Nanobody edits against the CENP-V/GFA domain-containing protein

The target is the CENP-V/GFA domain-containing protein, and the binder is a nanobody. Residues are numbered sequentially along each chain shown.

Target sequence: MPEARTYHGQCHCGAVRYEATTDLSSLADCNCSRCRRLGWIMQSLPAENFRLISGEDRLTLYHFNTMGIDHLFCATCGIESFARGHDGEGRELVMINVNCLEDAPPVDRAAISHWDGASF

Starting nanobody: EVQLVESGGGLVQPGGSLRLSCAASGGTSDYNAVGWFRQAPGKEREFVAAIFKIFGLYAYADSVKGRFTISADNSKNTAYLQMNSLKPEDTAVYYCAKSSSDGKTDWGQGTLVTVSS

The two are predicted to dock like this:
């Protein structure tokens, strides 16, 4: 079981940069129409464990349904390095794109949960 | 074989409340998402609310935000939809759905909610 560590994430061109503190214990992917095209592996964390360092003015917001997820991608390189949502008490969550972490260990593919977003 | 059973539907006046339940029968599954959908006569099924457990994420359709609350009791393998301030436009058959981590989704048979004076 990995301990919680602070990782450094970014989009491809480096305009969007952040720190995320997580143990990477809840990895998931999704087969919905956007996620299958994006190909990302997600880890959710509370907003207090996430710190955007730069690039807030370089993010483009995309909503494709009423699911309350703010998909944020770099306006320059197109990479969605994180997204935002909410928990059951209305507190903010961040879903990071684990493939965008510069200093994370290799992902254990067997540990990835598969969400049937296409049915939802 | 797991089957989902919705209950709690019925006839209610505008402004009233109902609580829907969705229980799994015939065993347990490791669900990572649960949701409620509805279908009014002559309309397509629409999303109402969901919990995406792996993310801790809760989502609601705009038409129900602030009025409906989804919840789950994992010890009972049961999901709930609390529906407050009901309107005639909420009249529909309500379906529950649960997704497992292997990508399978189970659906219930539906429970009718009628909001009428």

The structures and the changes in binding described here are a computational model's predictions, not observations.

Trial 1 combined V34→L in CDR1, I54→H in CDR2 and T105→Y in CDR3. Against the reference, here the starting design, it was a far poorer predicted binder, and the reference stood. Before the edits, V34 made slight contact with target F120, I54 lay against S26 and A28, and T105 hydrogen-bonded to D116 and touched S119. The model could not place the edited side chains reliably, so the contacts offer no reason for the loss, and nothing separates the three edits.

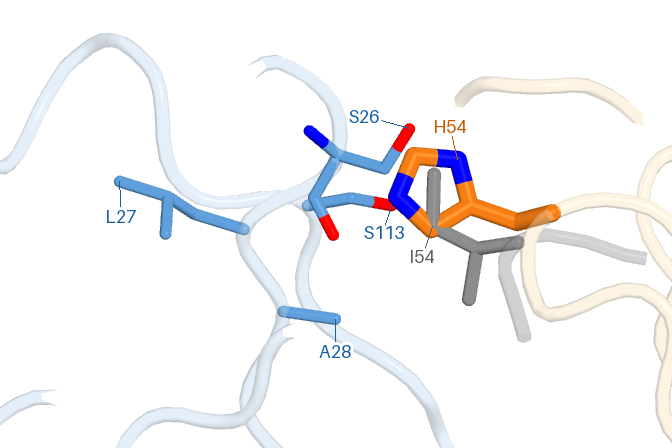
Binder edit I54→H near target residues S26, A28 and S113, with the old side chain in gray, the new one in orange and the target's residues in blue. The close-ups each come from a single predicted structure, whose polar contacts are dashed; the discussion ignores those that don't recur across predictions.

Trial 2 joined two CDR2 edits, F52→G and Y58→N, to D102→P in CDR3. The calculation strongly disfavored the set, and none of it was kept. In the reference, F52 packed against M67, W115 and F120 of the target, Y58 paired backbone to backbone with H86 and lay over D87 and G88, and D102 only grazed H114. The new positions were again unreliable. One plausible cost is that glycine has no side chain to cover the nonpolar surface F52 had met.

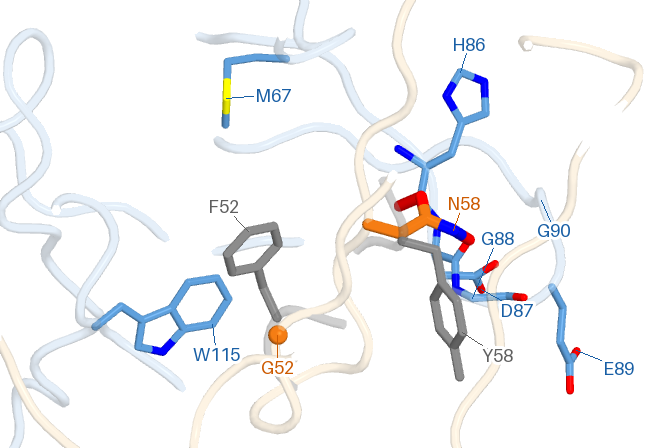
Binder edits Y58→N and F52→G, shown with target residues M67, H86, D87, G88 and W115.

Trial 3 brought together I54→N in CDR2 with A97→M and S101→L in CDR3. Predicted binding was essentially unchanged, and the reference was retained. N54 gave up A28 and kept only light contact with S26 and S113. M97 gained packing on F120, while L101 held no lasting contact. Elsewhere, A33 and S99 lost F120, F47 gained it, F55 reached Q43, and T105 added a hydrogen bond to S119. Gains and losses may simply have offset each other.

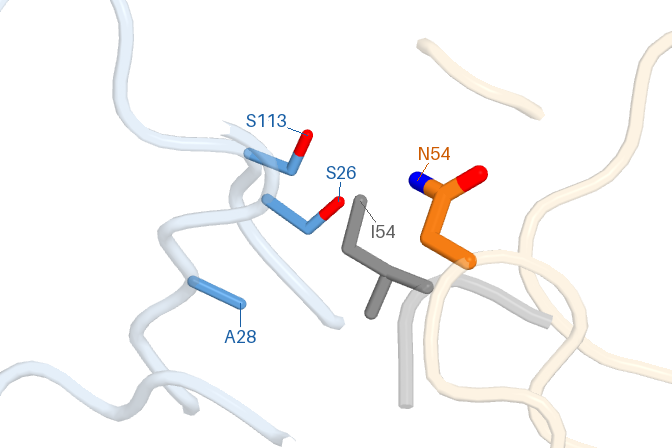
Binder edit I54→N beside target residues S26, A28 and S113.

Trial 4 paired F55→L in CDR2 with T105→Y in CDR3. The calculation found no appreciable difference, so neither edit was carried forward. L55 stayed against A28, M42 and S44 and kept its backbone hydrogen bond to S44, but lost W115. Y105 exchanged the bond to D116's side chain for one to its backbone and packed on D116, S119 and F120. A50 and S99 both lost F120. Leucine, also nonpolar, probably preserved much of what phenylalanine did here.

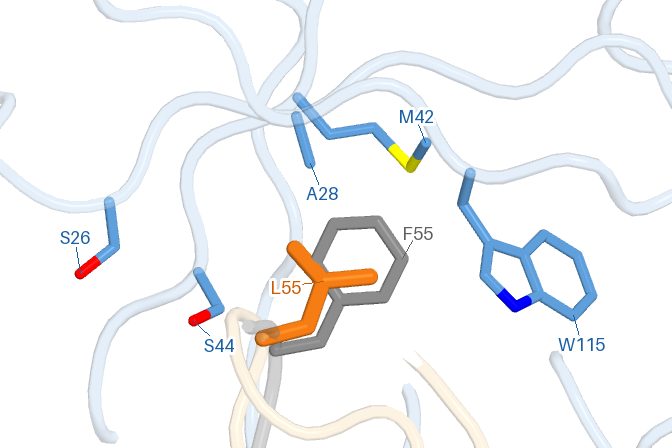
Binder edit F55→L around target residues A28, M42, S44 and W115.

Trial 5 made A33→G in CDR1 and G103→Y in CDR3. The pair was predicted to stabilize the complex, and both edits entered the reference. G33 lost A33's packing on F120 and barely met W115. G103 had only brushed H114 and D116; Y103 hydrogen-bonded to D29 and H114, packed across D29, N31, H114, W115 and D116, and paired with H114 through its backbone. N32 also gained a hydrogen bond to S113, while F52 lost F120. A likely reason is that tyrosine brings an aromatic ring and a polar hydroxyl where glycine had neither, though the edits were not tested apart.

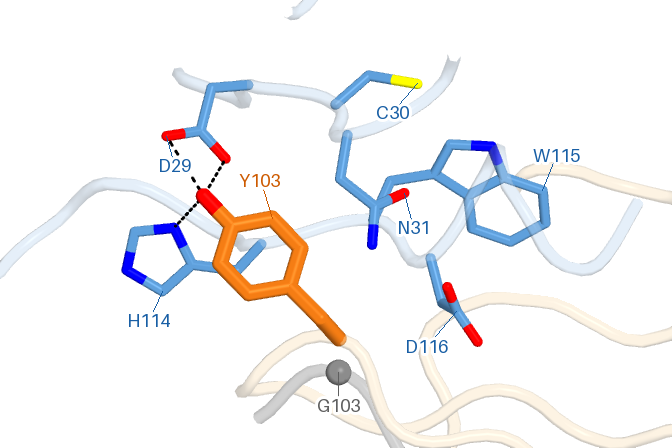
Binder edit G103→Y among target residues D29, N31, H114, W115 and D116.

Trial 6 tested I51→V and F52→Y in CDR2 with Y103→D in CDR3. It was a far poorer predicted binder, leaving the reference as it was. D103 lost all of Y103's contacts and sat near D116, a residue of the same charge. N32 lost its bond to S113. Y52 kept W115, gained M67 and hydrogen-bonded to the backbone of T66, while position 51 touched nothing before or after. Repulsion between the two aspartates probably contributed to the loss.

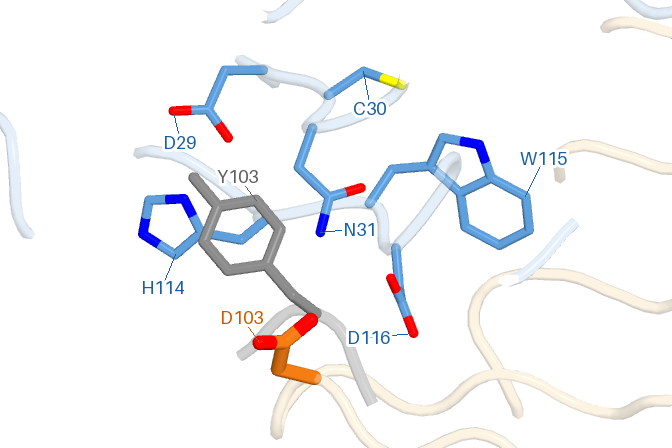
Binder edit Y103→D near target residues D29, N31, H114, W115 and D116.

Trial 7 introduced N32→L in CDR1, A50→L in CDR2 and S100→T in CDR3. The calculation favored this set, and all three edits were carried forward. L32 traded N32's hydrogen bond to S113 for packing on S113 and W115. L50 kept F120 and added M67. T100, like S100, met H114 only lightly, while the side chain of S101 gained a hydrogen bond to H114's backbone. Larger nonpolar side chains at 32 and 50 plausibly suited W115, M67 and F120, but their shares cannot be separated.

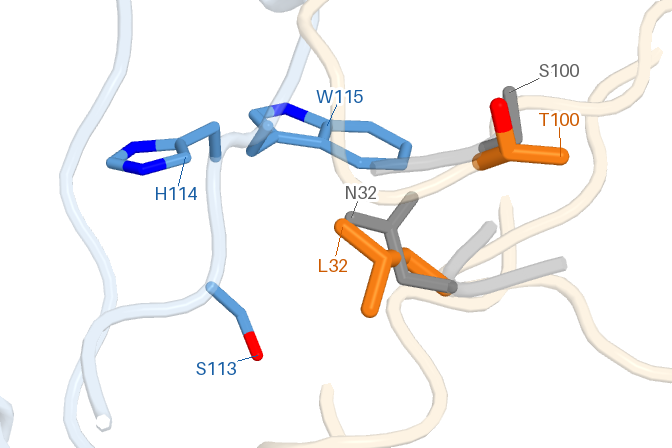
Binder edits N32→L and S100→T by target residues S113, H114 and W115.

Trial 8 put L32→F in CDR1 together with I54→H and Y58→N in CDR2. The result was a large predicted destabilization, and the reference stayed put. F32 kept S113 but lost W115. H54 held S26, gained S113, and hydrogen-bonded to S113 and to the backbones of S26 and L27. N58 retained all of Y58's listed contacts. The lost packing on W115 may have mattered, but the contacts do not account for so large a drop.

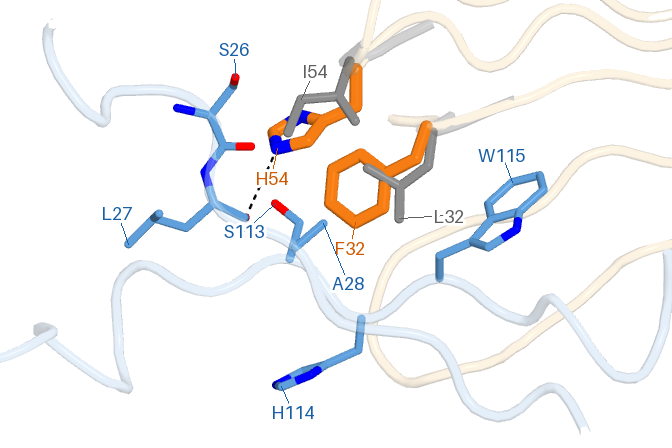
Binder edits I54→H and L32→F near target residues S26, L27, S113 and W115.

Trial 9 changed G33→N in CDR1 and, in CDR2, I54→V and F55→L. It was a poorer predicted binder, so the edits were dropped. N33 packed on W115, and V54 kept S26 while adding S113. L55 lost M95 but held A28, M42, S44 and the backbone bond to S44. L32, though unedited, lost both S113 and W115, and L57 lost L93. The loss of L32's nonpolar contact with W115 may be part of the explanation.

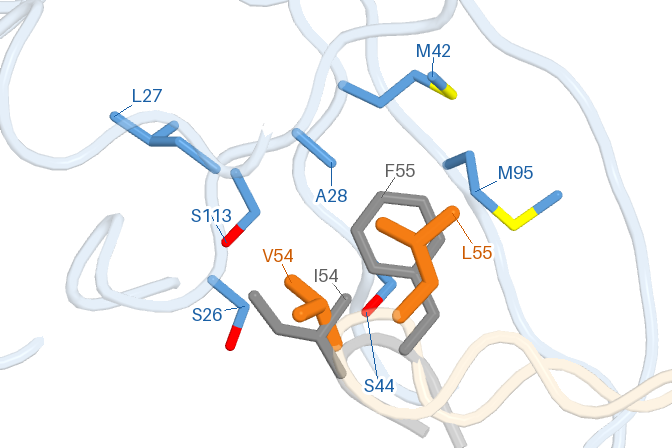
Binder edits F55→L and I54→V with target residues S26, A28, M42, S44, M95 and S113.

Trial 10 combined F52→Y in CDR2 with S99→P and Y103→R in CDR3. The calculation disfavored it heavily, and the reference remained in place. R103 formed a salt bridge with D29 and hydrogen bonds to H114 and to W115's backbone, but gave up packing on W115 and D116 and the backbone pairing with H114. Y52 stayed on W115, and P99 on W115 and F120. S101 lost its hydrogen bond to H114's backbone. Arginine's charge suited D29, yet it lacks tyrosine's aromatic ring, which may have cost more than the charge gained.

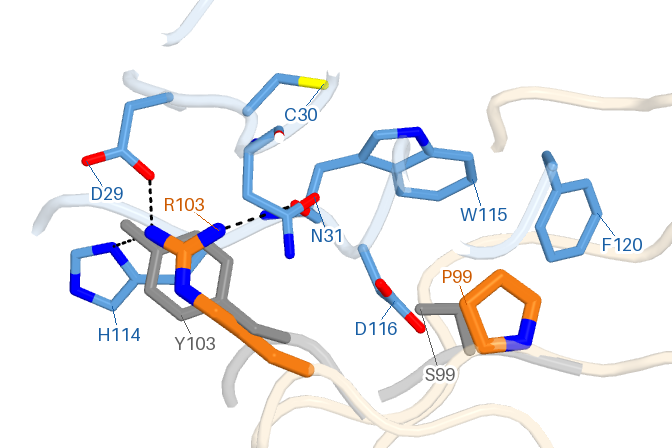
Binder edits Y103→R and S99→P beside target residues D29, N31, H114, W115 and F120.

Trial 11 tried L32→E in CDR1 with L50→I and F52→Y in CDR2. The set was predicted to destabilize the complex, and it was not adopted. E32 lost W115 and merely grazed S113. I50 exchanged M67 for W115 while keeping F120, and Y52 gained M67 beside W115. Among the neighbors, I54 gained A28 and S101 gained S113, whereas F55 lost M95 and L57 exchanged G85 and L93 for M95. A charged glutamate is probably a poor substitute for leucine beside W115.

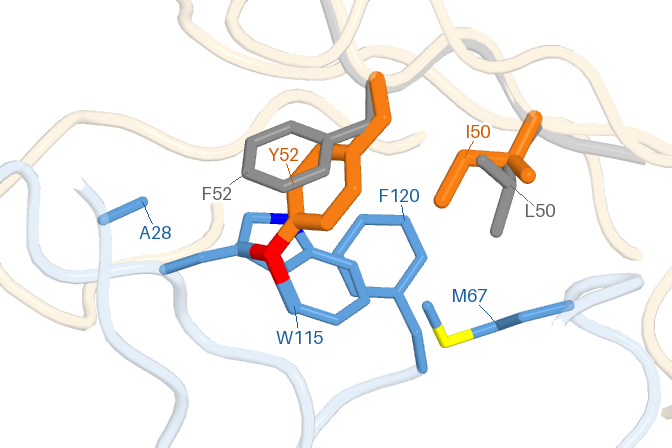
Binder edits L50→I and F52→Y near target residues M67, W115 and F120.

Trial 12 united F52→I in CDR2 with S101→N and D102→G in CDR3. This was a better predicted binder, and all three edits joined the reference. I52 kept the contact with W115, and N101 kept the side-chain hydrogen bond to H114's backbone. G102 gained a backbone pairing with H114, where D102 had made only slight contact. L50 added W115, and I54 added A28 and S113, while F55 lost M95 and L57 lost G85 and L93. The extra pairing with H114 may have helped, though no single edit can be credited.

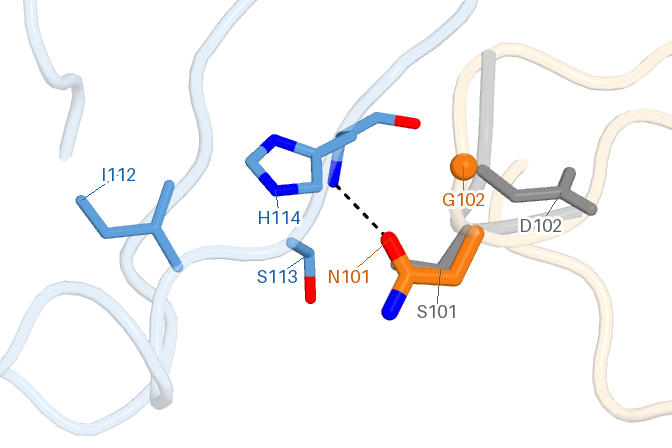
Binder edits S101→N and D102→G alongside target residues S113 and H114.

Trial 13 made G33→A in CDR1, L50→A in CDR2 and Y103→G in CDR3. The calculation disfavored the trio, and the reference was unchanged. A33 gained W115 and F120, but A50 lost M67 and W115, and G103 kept only the backbone pairing with H114. I52 gained M67 and F55 gained M95 and W115, while I54 lost S113, L57 lost M95 and A97 lost F120. Shrinking the side chains at 50 and 103 likely removed useful packing.

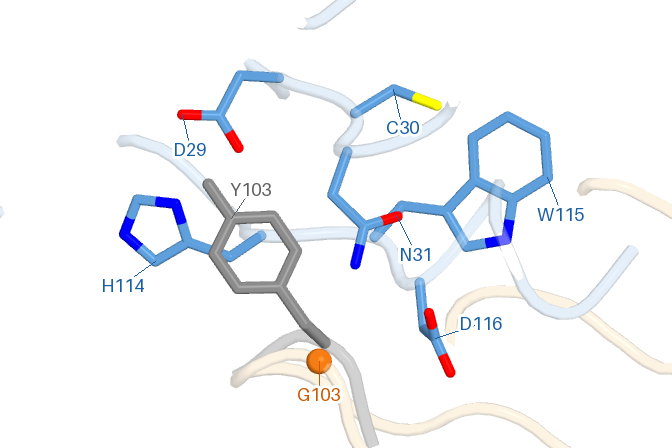
Binder edit Y103→G around target residues D29, N31, H114, W115 and D116.

Trial 14 assembled I54→P and F55→M in CDR2 with Y103→N in CDR3. It proved a far poorer predicted binder, and nothing was carried forward. P54 kept S113 and made a backbone hydrogen bond to S26, but lost A28. M55 also lost A28, gained M95 and kept its backbone bond to S44. N103 bonded to W115's backbone and touched D116, losing Y103's other contacts. Asparagine is smaller and has no aromatic ring, a probable part of the cost.

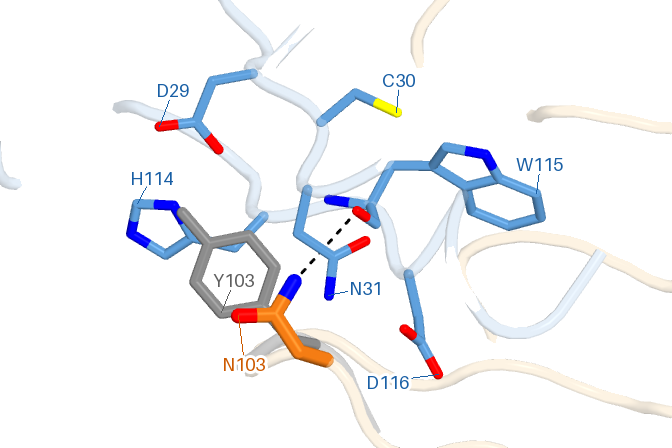
Binder edit Y103→N by target residues D29, N31, H114, W115 and D116.

Trial 15 tested L32→T in CDR1 with G56→F and Y58→W in CDR2. Predicted binding weakened, and the reference was kept. T32 held W115 but lost S113. F56 made only glancing contacts, as G56 had, and W58 reproduced Y58's contacts. I54 exchanged S26 for W115, and F55 exchanged packing on S44 for W115. Threonine's smaller nonpolar surface may have contributed, but the contacts give no clear explanation.

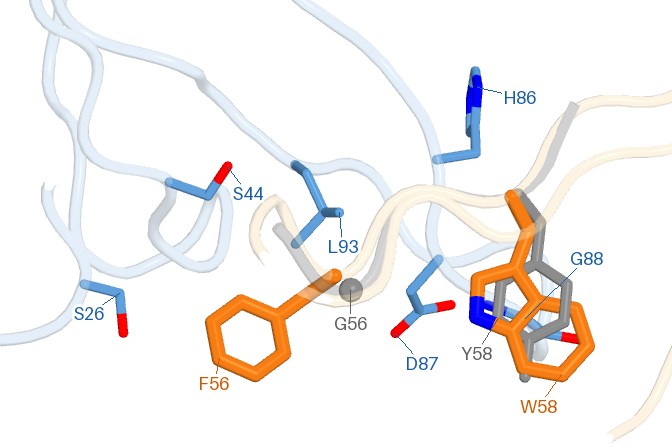
Binder edits Y58→W and G56→F near target residues S44, H86, D87, G88 and L93.

Trial 16 joined G33→K in CDR1, G56→L in CDR2 and S99→G in CDR3. The model predicted a large destabilization, and the reference did not change. K33 hydrogen-bonded to D116's backbone and packed on F120. L56 touched the same residues as lightly as G56, while G99 lost W115 and nearly all of F120. L50 lost W115, I54 exchanged A28 and S113 for W115, and F55 gained M95 and W115. Glycine's missing side chain at 99 may explain some of the loss.

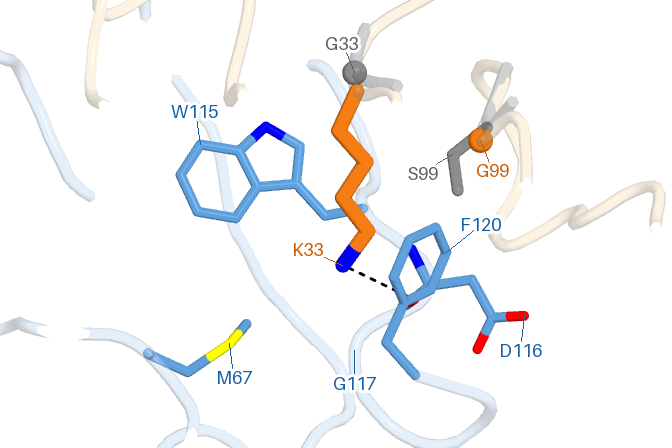
Binder edits G33→K and S99→G with target residues W115, D116 and F120.

Trial 17 altered three neighboring CDR2 residues: F55→G, L57→I and Y58→I. The combination was a poorer predicted binder and was set aside. G55 kept the backbone bond to S44 but lost all packing on A28, M42 and S44. I57 held M95 without I69, and I58 kept G88 and the backbone pairing with H86 but lost D87. Glycine's inability to cover the nonpolar patch at A28 and M42 is a likely factor.

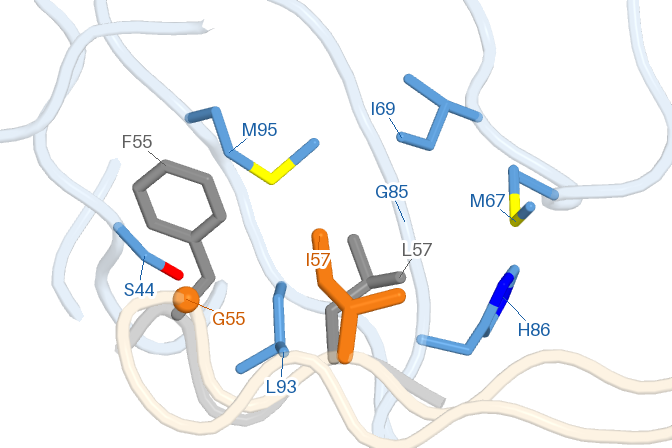
Binder edits L57→I and F55→G among target residues S44, I69, H86 and M95.

Trial 18 paired Y58→L in CDR2 with S99→M in CDR3. The calculation disfavored the pair, so the reference stood. L58 matched Y58's contacts, and M99 kept W115 and F120 while adding D116. Away from the edits, L57 gained L93, but L50 lost W115 and I54 lost A28 and S113. Those indirect losses may matter; the edited residues' own contacts do not explain the result.

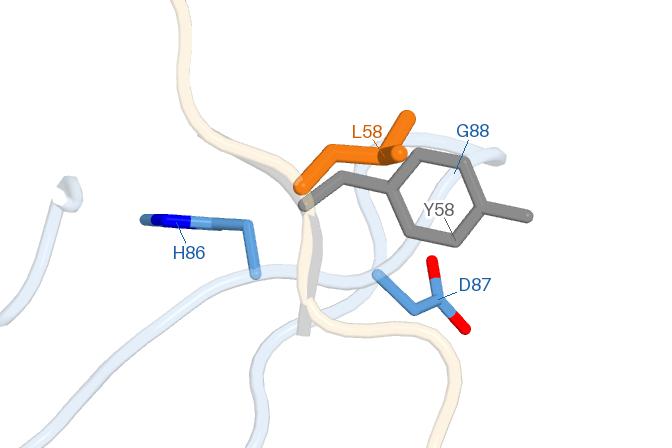
Binder edit Y58→L over target residues H86, D87 and G88.

Trial 19 put L50→A in CDR2 together with N101→S and Y103→G in CDR3. It was predicted to destabilize the complex, and the edits were rejected. A50 kept only F120, and G103 only its backbone pairing with H114. S101 paired with H114 through its backbone instead of its side chain, while G102 lost its own pairing there. A97 and T105 lost F120, though F55 gained W115 and L57 gained G85. The smaller side chains at 50 and 103 again probably left less packing.

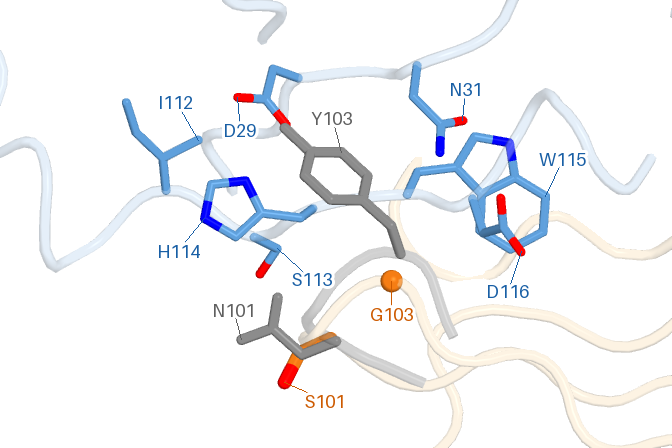
Binder edits Y103→G and N101→S beside target residues D29, N31, S113, H114 and W115.

The best design overall was the reference set in trial 12, a far better predicted binder than the starting nanobody. It carries N32→L, A33→G, A50→L, F52→I, S100→T, S101→N, D102→G and G103→Y.

Final nanobody: EVQLVESGGGLVQPGGSLRLSCAASGGTSDYLGVGWFRQAPGKEREFVALIIKIFGLYAYADSVKGRFTISADNSKNTAYLQMNSLKPEDTAVYYCAKSTNGYKTDWGQGTLVTVSS

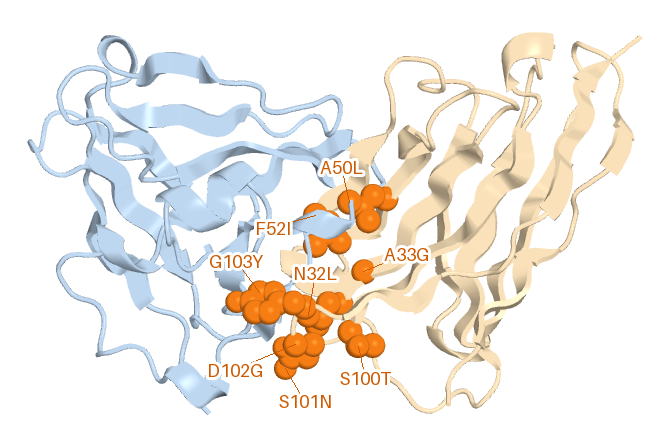
The whole final complex, with the target in pale blue, the binder in pale orange and the side chains that differ from the start as orange spheres.

Taken together, the predictions favor a binder that covers the target's nonpolar surface around M67, W115 and F120 and also bonds along D29, H114 and D116. Position 103 has the most consistent record: tyrosine arrived in a favored pair, and every set replacing it with aspartate, arginine, asparagine or glycine was disfavored. An aromatic side chain that can also hydrogen-bond appears to suit this site, although other edits were always present.

Positions 32 and 50 favor leucine. Sets with phenylalanine, glutamate or threonine at 32, or isoleucine or alanine at 50, all fared worse. Position 52 calls for a nonpolar side chain facing W115: isoleucine came in with a favored set, while sets containing glycine or tyrosine lost ground. At 55, a nonpolar side chain over A28 and M42 looks useful. Leucine was tolerated in one combination but not in another, and sets with methionine or glycine were disfavored.

At 58, the backbone pairing with H86 survived every replacement whose pose was reliable, yet all those sets scored poorly in the predictions, so keeping tyrosine is the cautious choice. Small residues have the better record at 33 and 99, with glycine at 33 and serine at 99. Asparagine at 101 and glycine at 102 fit the stretch beside H114, though they arrived together. Position 54 is less clear: isoleucine remains the safest choice, since asparagine made no appreciable difference in its set, while those with histidine, valine or proline were worse.

What to avoid, on these predictions, is a negative charge near D116, a charged residue in place of leucine beside W115, and the trimming of large side chains that cover nonpolar surface. New hydrogen bonds or a salt bridge did not reliably make up for lost packing.